# Fitting a minibinder to a 2Fe-2S domain

The binder covers a mostly loop-built surface on its target, a 2Fe-2S iron-sulfur cluster binding domain-containing protein from Pseudomonadota. This surface includes a cysteine-rich loop, an acidic helix with the loop that follows it, and the C-terminal tail.

Target sequence: MVNVTYIDPAGASVTVGLPQGWSLMQGAVANGVDGILGECGGSCVCATCHCHVEEARLADLPAASADEVDLLDSLPEGRQANSRLACQIKASAAIEGLVVTVVPVQV

Starting design, an 80-residue helical minibinder: DNFMEELLDEMIRFLPEKYRKFLRKLFRMMLRKIRELIEELREGGLSDEEAEEIMERIRTIIRAFIRIYLRVRKRAERDQ

Computed backbone of the complex, before any changes:
Amino acid sequence: MVNVTYIDPAGASVTVGLPQGWSLMQGAVANGVDGILGECGGSCVCATCHCHVEEARLADLPAASADEVDLLDSLPEGRQANSRLACQIKASAAIEGLVVTVVPVQV
Amino acid sequence: DNFMEELLDEMIRFLPEKYRKFLRKLFRMMLRKIRELIEELREGGLSDEEAEEIMERIRTIIRAFIRIYLRVRKRAERDQ
């Protein structure tokens, strides 16, 4: 299990244990985290799972693919430098204790 | 494939550019994934359960696009 903390738009935090290989989007949906819609069902082509990764941990994540970057750059509501799509981050030992903040307005 | 993108462009032509840009990128990503899944079905060697699972993943992607399109369209109307 890999522990991840989600901060919802209201500021409430939820820490969950994810099986290795699960995406952060799958973890959020399974645990009822407000604001992550998960509409693509874990197929990893979803734009409804926008989150901000704590800045100190960004280097711990695999680099976003060109497709993820292009999609984030195209979001109508914009993105920040620490924006990621939760469906693209898989639970691994490298992200143990990661904190992400759910973006309040998803597409 | 070009035909599907032309259909999308007709569906969205009256939306502001920021929404059109987003929907085109999303559509291309989803089509690429769907084509990969269809190729898995064509290669064969799958149990009935495995094939049905792939079919459901395809349906889920299609449903997701429709929901996102409708939400974006509704948001664009409010921005009027």

All structures and binding effects described here are computed, not measured. Each mutant is made from the best design so far and compared with it, and its replacements carry forward only if predicted affinity rises.

## 1. Position 68

What does I to T at position 68, in the binder's third helix, do? Predicted affinity holds about level, so the starting design stays. I68 rests against target T48, whereas the smaller threonine only grazes target E39. Binder L26 meanwhile picks up target V45 and C46, which may offset the loss.

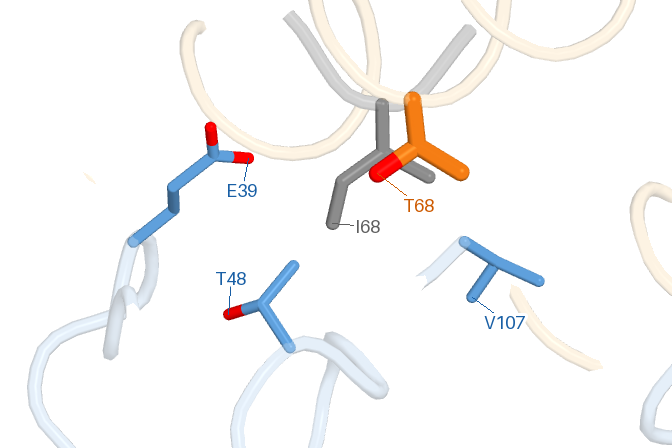
I to T at position 68 near target E39, T48 and V107, with the old side chain gray, the new one orange and target residues blue. Each close-up shows one of several predicted models, with close polar atoms joined by dashes; the text follows the consensus of the predictions, so the two can differ.

## 2. Positions 60, 61 and 75

How does the third helix take T to H at position 60, I to H at position 61 and R to W at position 75? Predicted affinity falls sharply. Originally, T60 and I61 touch target C40 and S43, and R75 hydrogen-bonds to the backbone of target Q106 and V107. The mutant cannot be placed reliably, so its contacts are unknown, though the bulky rings may fit poorly.

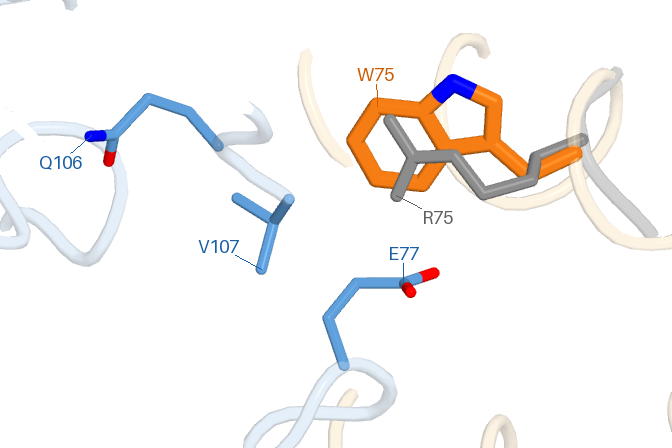
R to W at position 75, overlaid on the earlier design's pose, with target E77, Q106 and V107.

## 3. Positions 22, 64 and 75

What follows from F to R at position 22, A to V at position 64 and R to L at position 75? Predicted affinity falls. F22, in the second helix, lies among target A47, L71, S74, L75, P76 and V107. Arginine adds hydrogen bonds there but gives up some nonpolar packing. V64 keeps alanine's partners, while L75 loses the hydrogen bonds to the target's tail. A charge in a largely nonpolar site is one plausible cost among several.

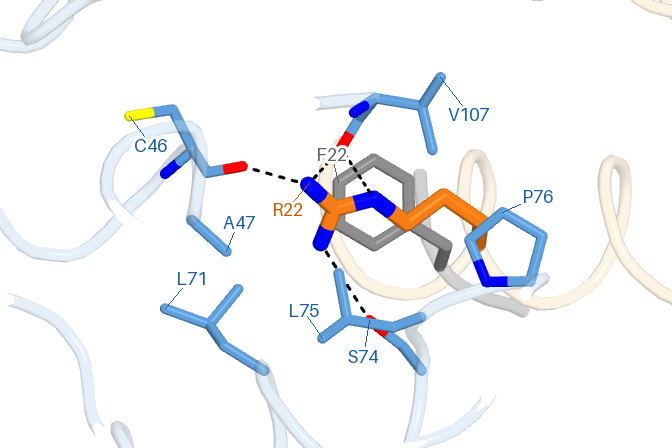
F to R at position 22, with target C46, L71, S74, P76 and V107.

## 4. Positions 19 and 22

What about Y to R at position 19 with F to L at position 22? This pair lowers predicted affinity. R19 touches target P76 as tyrosine does, but L22 loses target A47, L71 and L75. Leucine may be too small to fill the site, although its effect is not isolated.

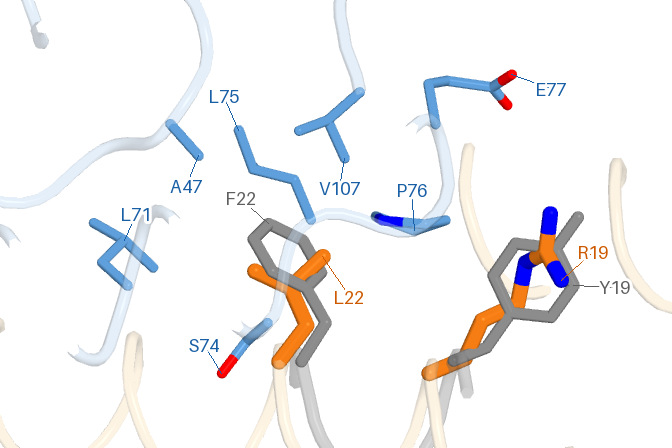
F to L at position 22 and Y to R at position 19, with target A47, L71, L75 and P76.

## 5. Position 26

Does L to M at position 26, in the second helix, matter? Predicted affinity rises, and this mutant becomes the best design so far. Leucine touches target L71, whereas methionine lies against target V45 and C46. Its flexible, unbranched chain probably suits the cysteine-rich loop. Other contacts shift too, including a new salt bridge from binder K18 to target E77.

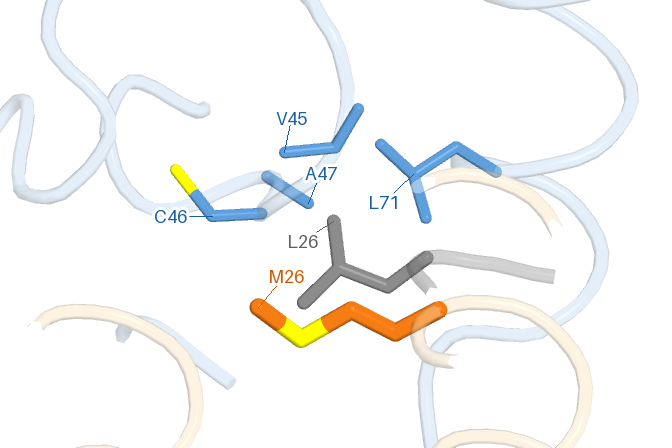
L to M at position 26, with target V45, C46, A47 and L71.

## 6. Positions 29, 32 and 67

What comes of M to L at position 29, R to K at position 32 and R to K at position 67? Predicted affinity is essentially unchanged, and none is kept. L29 covers target V45, D67 and L71 as methionine does, K32 preserves the salt bridge to target D67, and binder position 67 still only brushes target E39. Similar chemistry appears to do similar work.

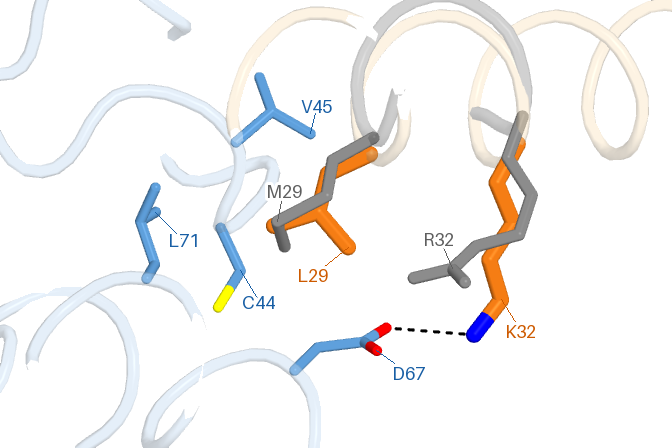
M to L at position 29 and R to K at position 32, with target V45, D67 and L71.

## 7. Positions 18, 22 and 25

How does the second helix respond to K to Q at position 18, F to N at position 22 and K to R at position 25? Predicted affinity falls steeply, and no trustworthy complex emerges. Glutamine lacks the charge that pairs K18 with target E77, and small, polar asparagine is unlikely to replace F22's packing. Arginine keeps the charge of K25, which lies against target D70 and S74. The blame cannot be divided.

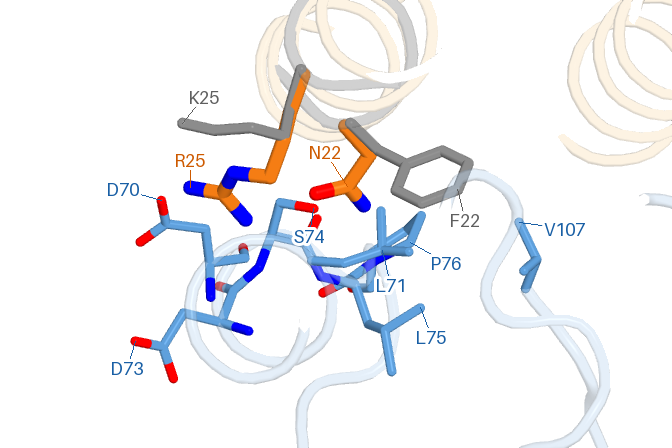
F to N at position 22 and K to R at position 25, overlaid on the earlier design's pose, with target D70, S74, P76 and V107.

## 8. Position 21

What happens with K to Y at position 21? Predicted affinity hardly moves, so lysine stays. It skims target D73, while tyrosine leans on target S74. This contact may be too peripheral to matter.

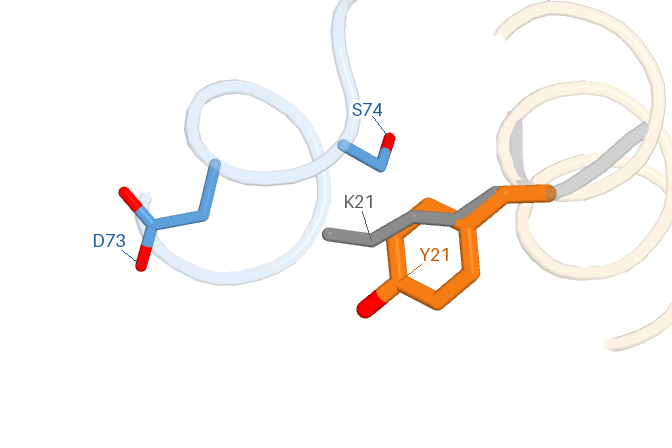
K to Y at position 21, with target D73 and S74.

## 9. Positions 7, 68 and 75

Where do L to M at position 7, I to T at position 68 and R to K at position 75 lead? Predicted affinity falls. Position 7, in the first helix, has no lasting target contact. T68 gives up packing against target C46 and T48, and K75 trades a backbone hydrogen bond with target V107 for a salt bridge to target E77. The lost packing might matter, but T68 alone is neutral in mutant 1, so the cause is unclear.

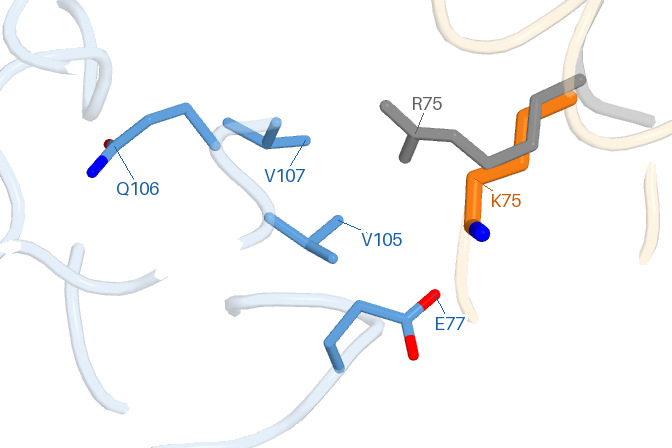
R to K at position 75, with target E77, Q106 and V107.

## 10. Positions 6, 7 and 50

What is the effect of E to G at position 6, L to M at position 7 and E to R at position 50? Predicted affinity stays about the same, and the mutant is set aside. These first- and third-helix positions have no stable hold on the target before or after, which probably explains the tolerance.

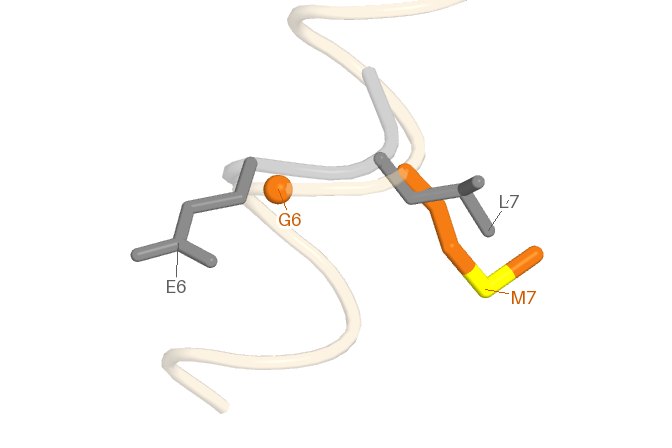
E to G at position 6 and L to M at position 7, with no target residue near enough to draw.

## 11. Positions 21 and 22

How do K to A at position 21 and F to W at position 22 fare? Predicted affinity falls a long way. A21 loses a marginal contact with target D73. W22 keeps phenylalanine's partners, but binder M26, K33 and I68 lose target V45, S43 and C46, respectively. The larger ring may lever the binder away from the cysteine-rich loop, despite added contacts with the tail.

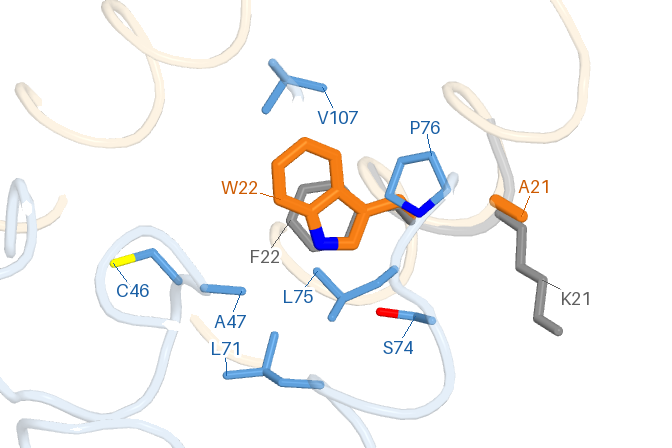
F to W at position 22 and K to A at position 21, with target S74, L75, P76 and V107.

## 12. Positions 32, 68 and 75

What results from R to K at position 32, I to S at position 68 and R to K at position 75? Predicted affinity rises, and all three carry forward. K32 only just reaches target D67, and S68 gives up isoleucine's packing. However, K75 pairs with target E77 and hydrogen-bonds to target Q106, while binder R71 gains target V105 and V107.

Small serine may let the third helix settle against the tail. Mutant 9 also carries K75, so the benefit seems to depend on the combination.

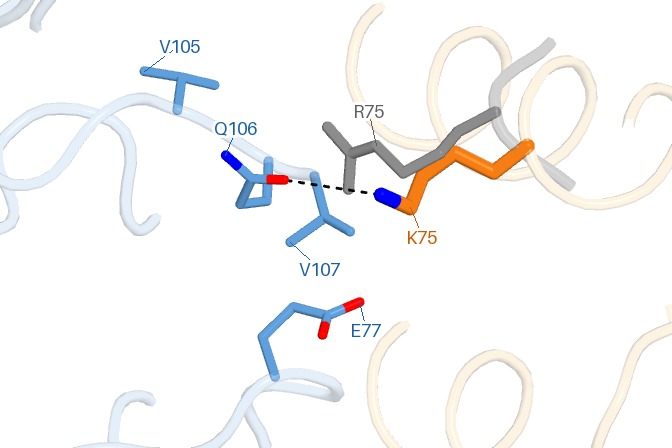
R to K at position 75, with target E77, V105, Q106 and V107.

## 13. Positions 21, 29 and 67

What do K to R at position 21, M to H at position 29 and R to L at position 67 bring? They bring a fall in predicted affinity. R21 and H29 add hydrogen bonds to target D73 and D70, and L67 still touches target E39. Yet binder R71, V72 and K75 each lose a contact with the tail. Polar groups must shed water to bond, so the additions may not repay those losses.

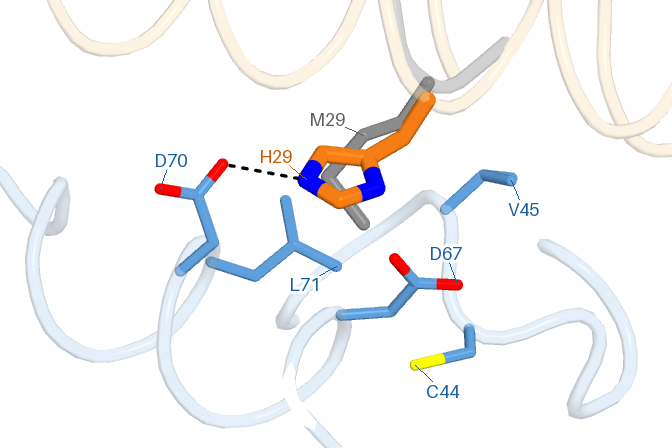
M to H at position 29, with target V45, D67, D70 and L71.

## 14. Position 71

How does R to M at position 71 turn out? Predicted affinity falls heavily. Methionine keeps the packing against target V105 and V107, but loses the salt bridge to target E39 and the hydrogen bond to the tail's backbone. Binder K75 also releases target Q106. Since this replacement comes alone, arginine's charged tip looks important.

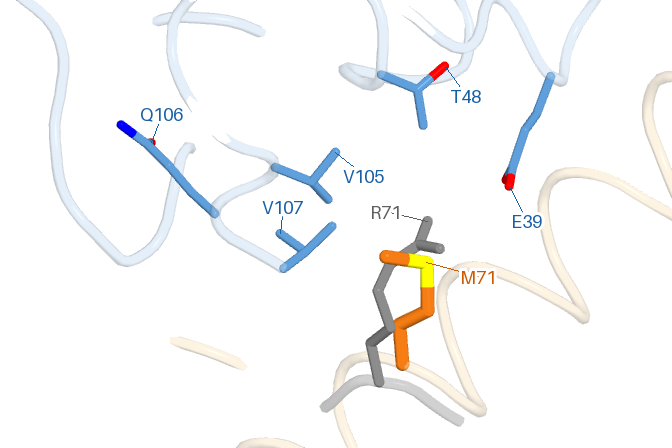
R to M at position 71, with target E39, V105 and V107.

## 15. Positions 32 and 64

What if K to R at position 32 accompanies A to L at position 64? The fall in predicted affinity is large. R32 forms a salt bridge with target D67, and L64 still meets target E39 and C40, but binder T60, I61 and R67 lose contacts along that loop. Because earlier designs accommodate R32, leucine acting as a wedge is the likelier cause.

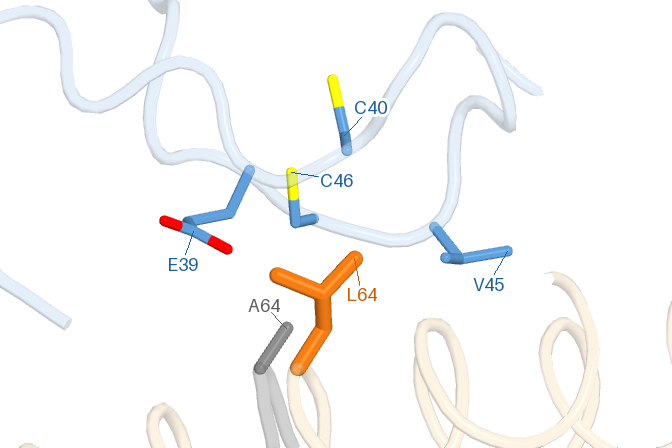
A to L at position 64, with target E39, C40, V45 and C46.

## 16. Positions 29 and 61

What changes with M to L at position 29 and I to L at position 61? Predicted affinity rises, making this the best design so far. L29 keeps target V45, D67 and L71, while L61 keeps target V45 and leaves target S43. Binder F22 and K25 both gain target L71, suggesting a snugger fit against the acidic helix. Neither replacement is tested alone.

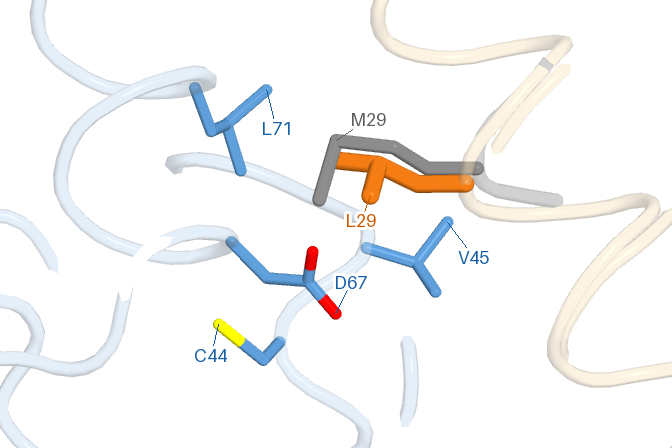
M to L at position 29, with target C44, V45, D67 and L71.

## 17. Position 32

What does K to L at position 32 do? Predicted affinity falls sharply. In the best design so far, K32 forms a salt bridge with target D67. Leucine makes no lasting contact, and binder L29 loses that aspartate too. A positive charge here probably helps anchor the second helix.

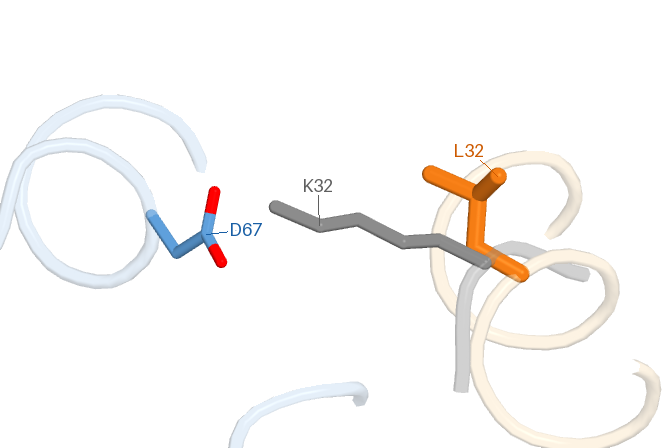
K to L at position 32, with target D67.

## 18. Positions 22, 30 and 75

How do F to Q at position 22, M to V at position 30 and K to H at position 75 combine? Predicted affinity falls far below that of the best design so far. Q22 hydrogen-bonds to the tail but loses target L71, S74 and L75. H75 touches the tail without pairing with target E77. V30 rests more firmly on target V45, apparently too little compensation for the lost ring and charge.

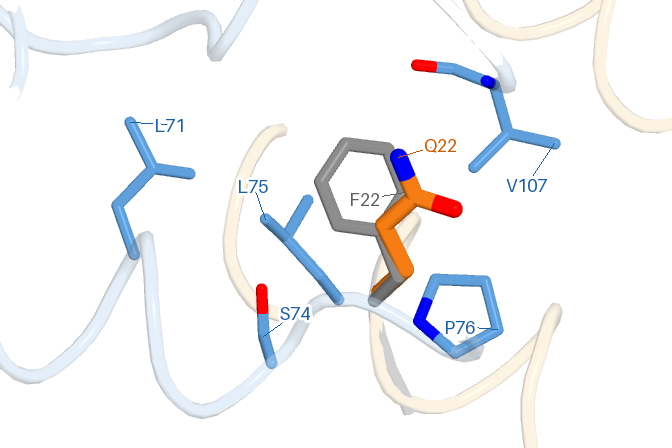
F to Q at position 22, with target L71, S74, L75, P76 and V107.

## The resulting design

Mutant 16 is the overall best, with predicted affinity far above the start and a confidently modelled interface. It carries M26, L29, K32, L61, S68 and K75.

Final sequence: DNFMEELLDEMIRFLPEKYRKFLRKMFRLMLKKIRELIEELREGGLSDEEAEEIMERIRTLIRAFIRSYLRVRKKAERDQ

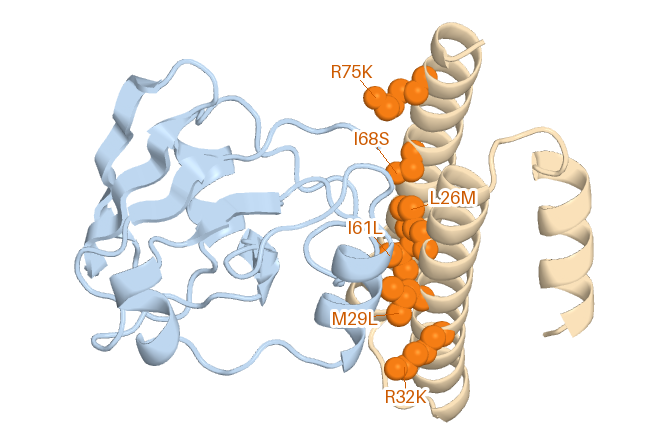
The final complex, with the target pale blue, the binder pale orange and side chains that differ from the start as orange spheres.

## What this target wants

The predictions favor a nonpolar center on the binder's second and third helices. Binder F22 sits among target L71, L75, P76 and V107, flexible M26 reaches target V45 and C46, and binder L29 and L61 also meet target V45. Every mutant that replaces F22 loses predicted affinity, though each carries other replacements too.

Around that center, they favor positive charges facing the target's acids: binder K32 with target D67, binder R71 with target E39, and binder K75 with target E77. Single replacements support the first two, while K75 is favored only in combination. Small side chains, A64 and S68, appear to suit the places where the third helix approaches the loop and tail.

The predictions argue against nonpolar replacements at binder positions 32 and 71 and, less directly, against bulk at 64 or trading the ring at 22 for polar contacts.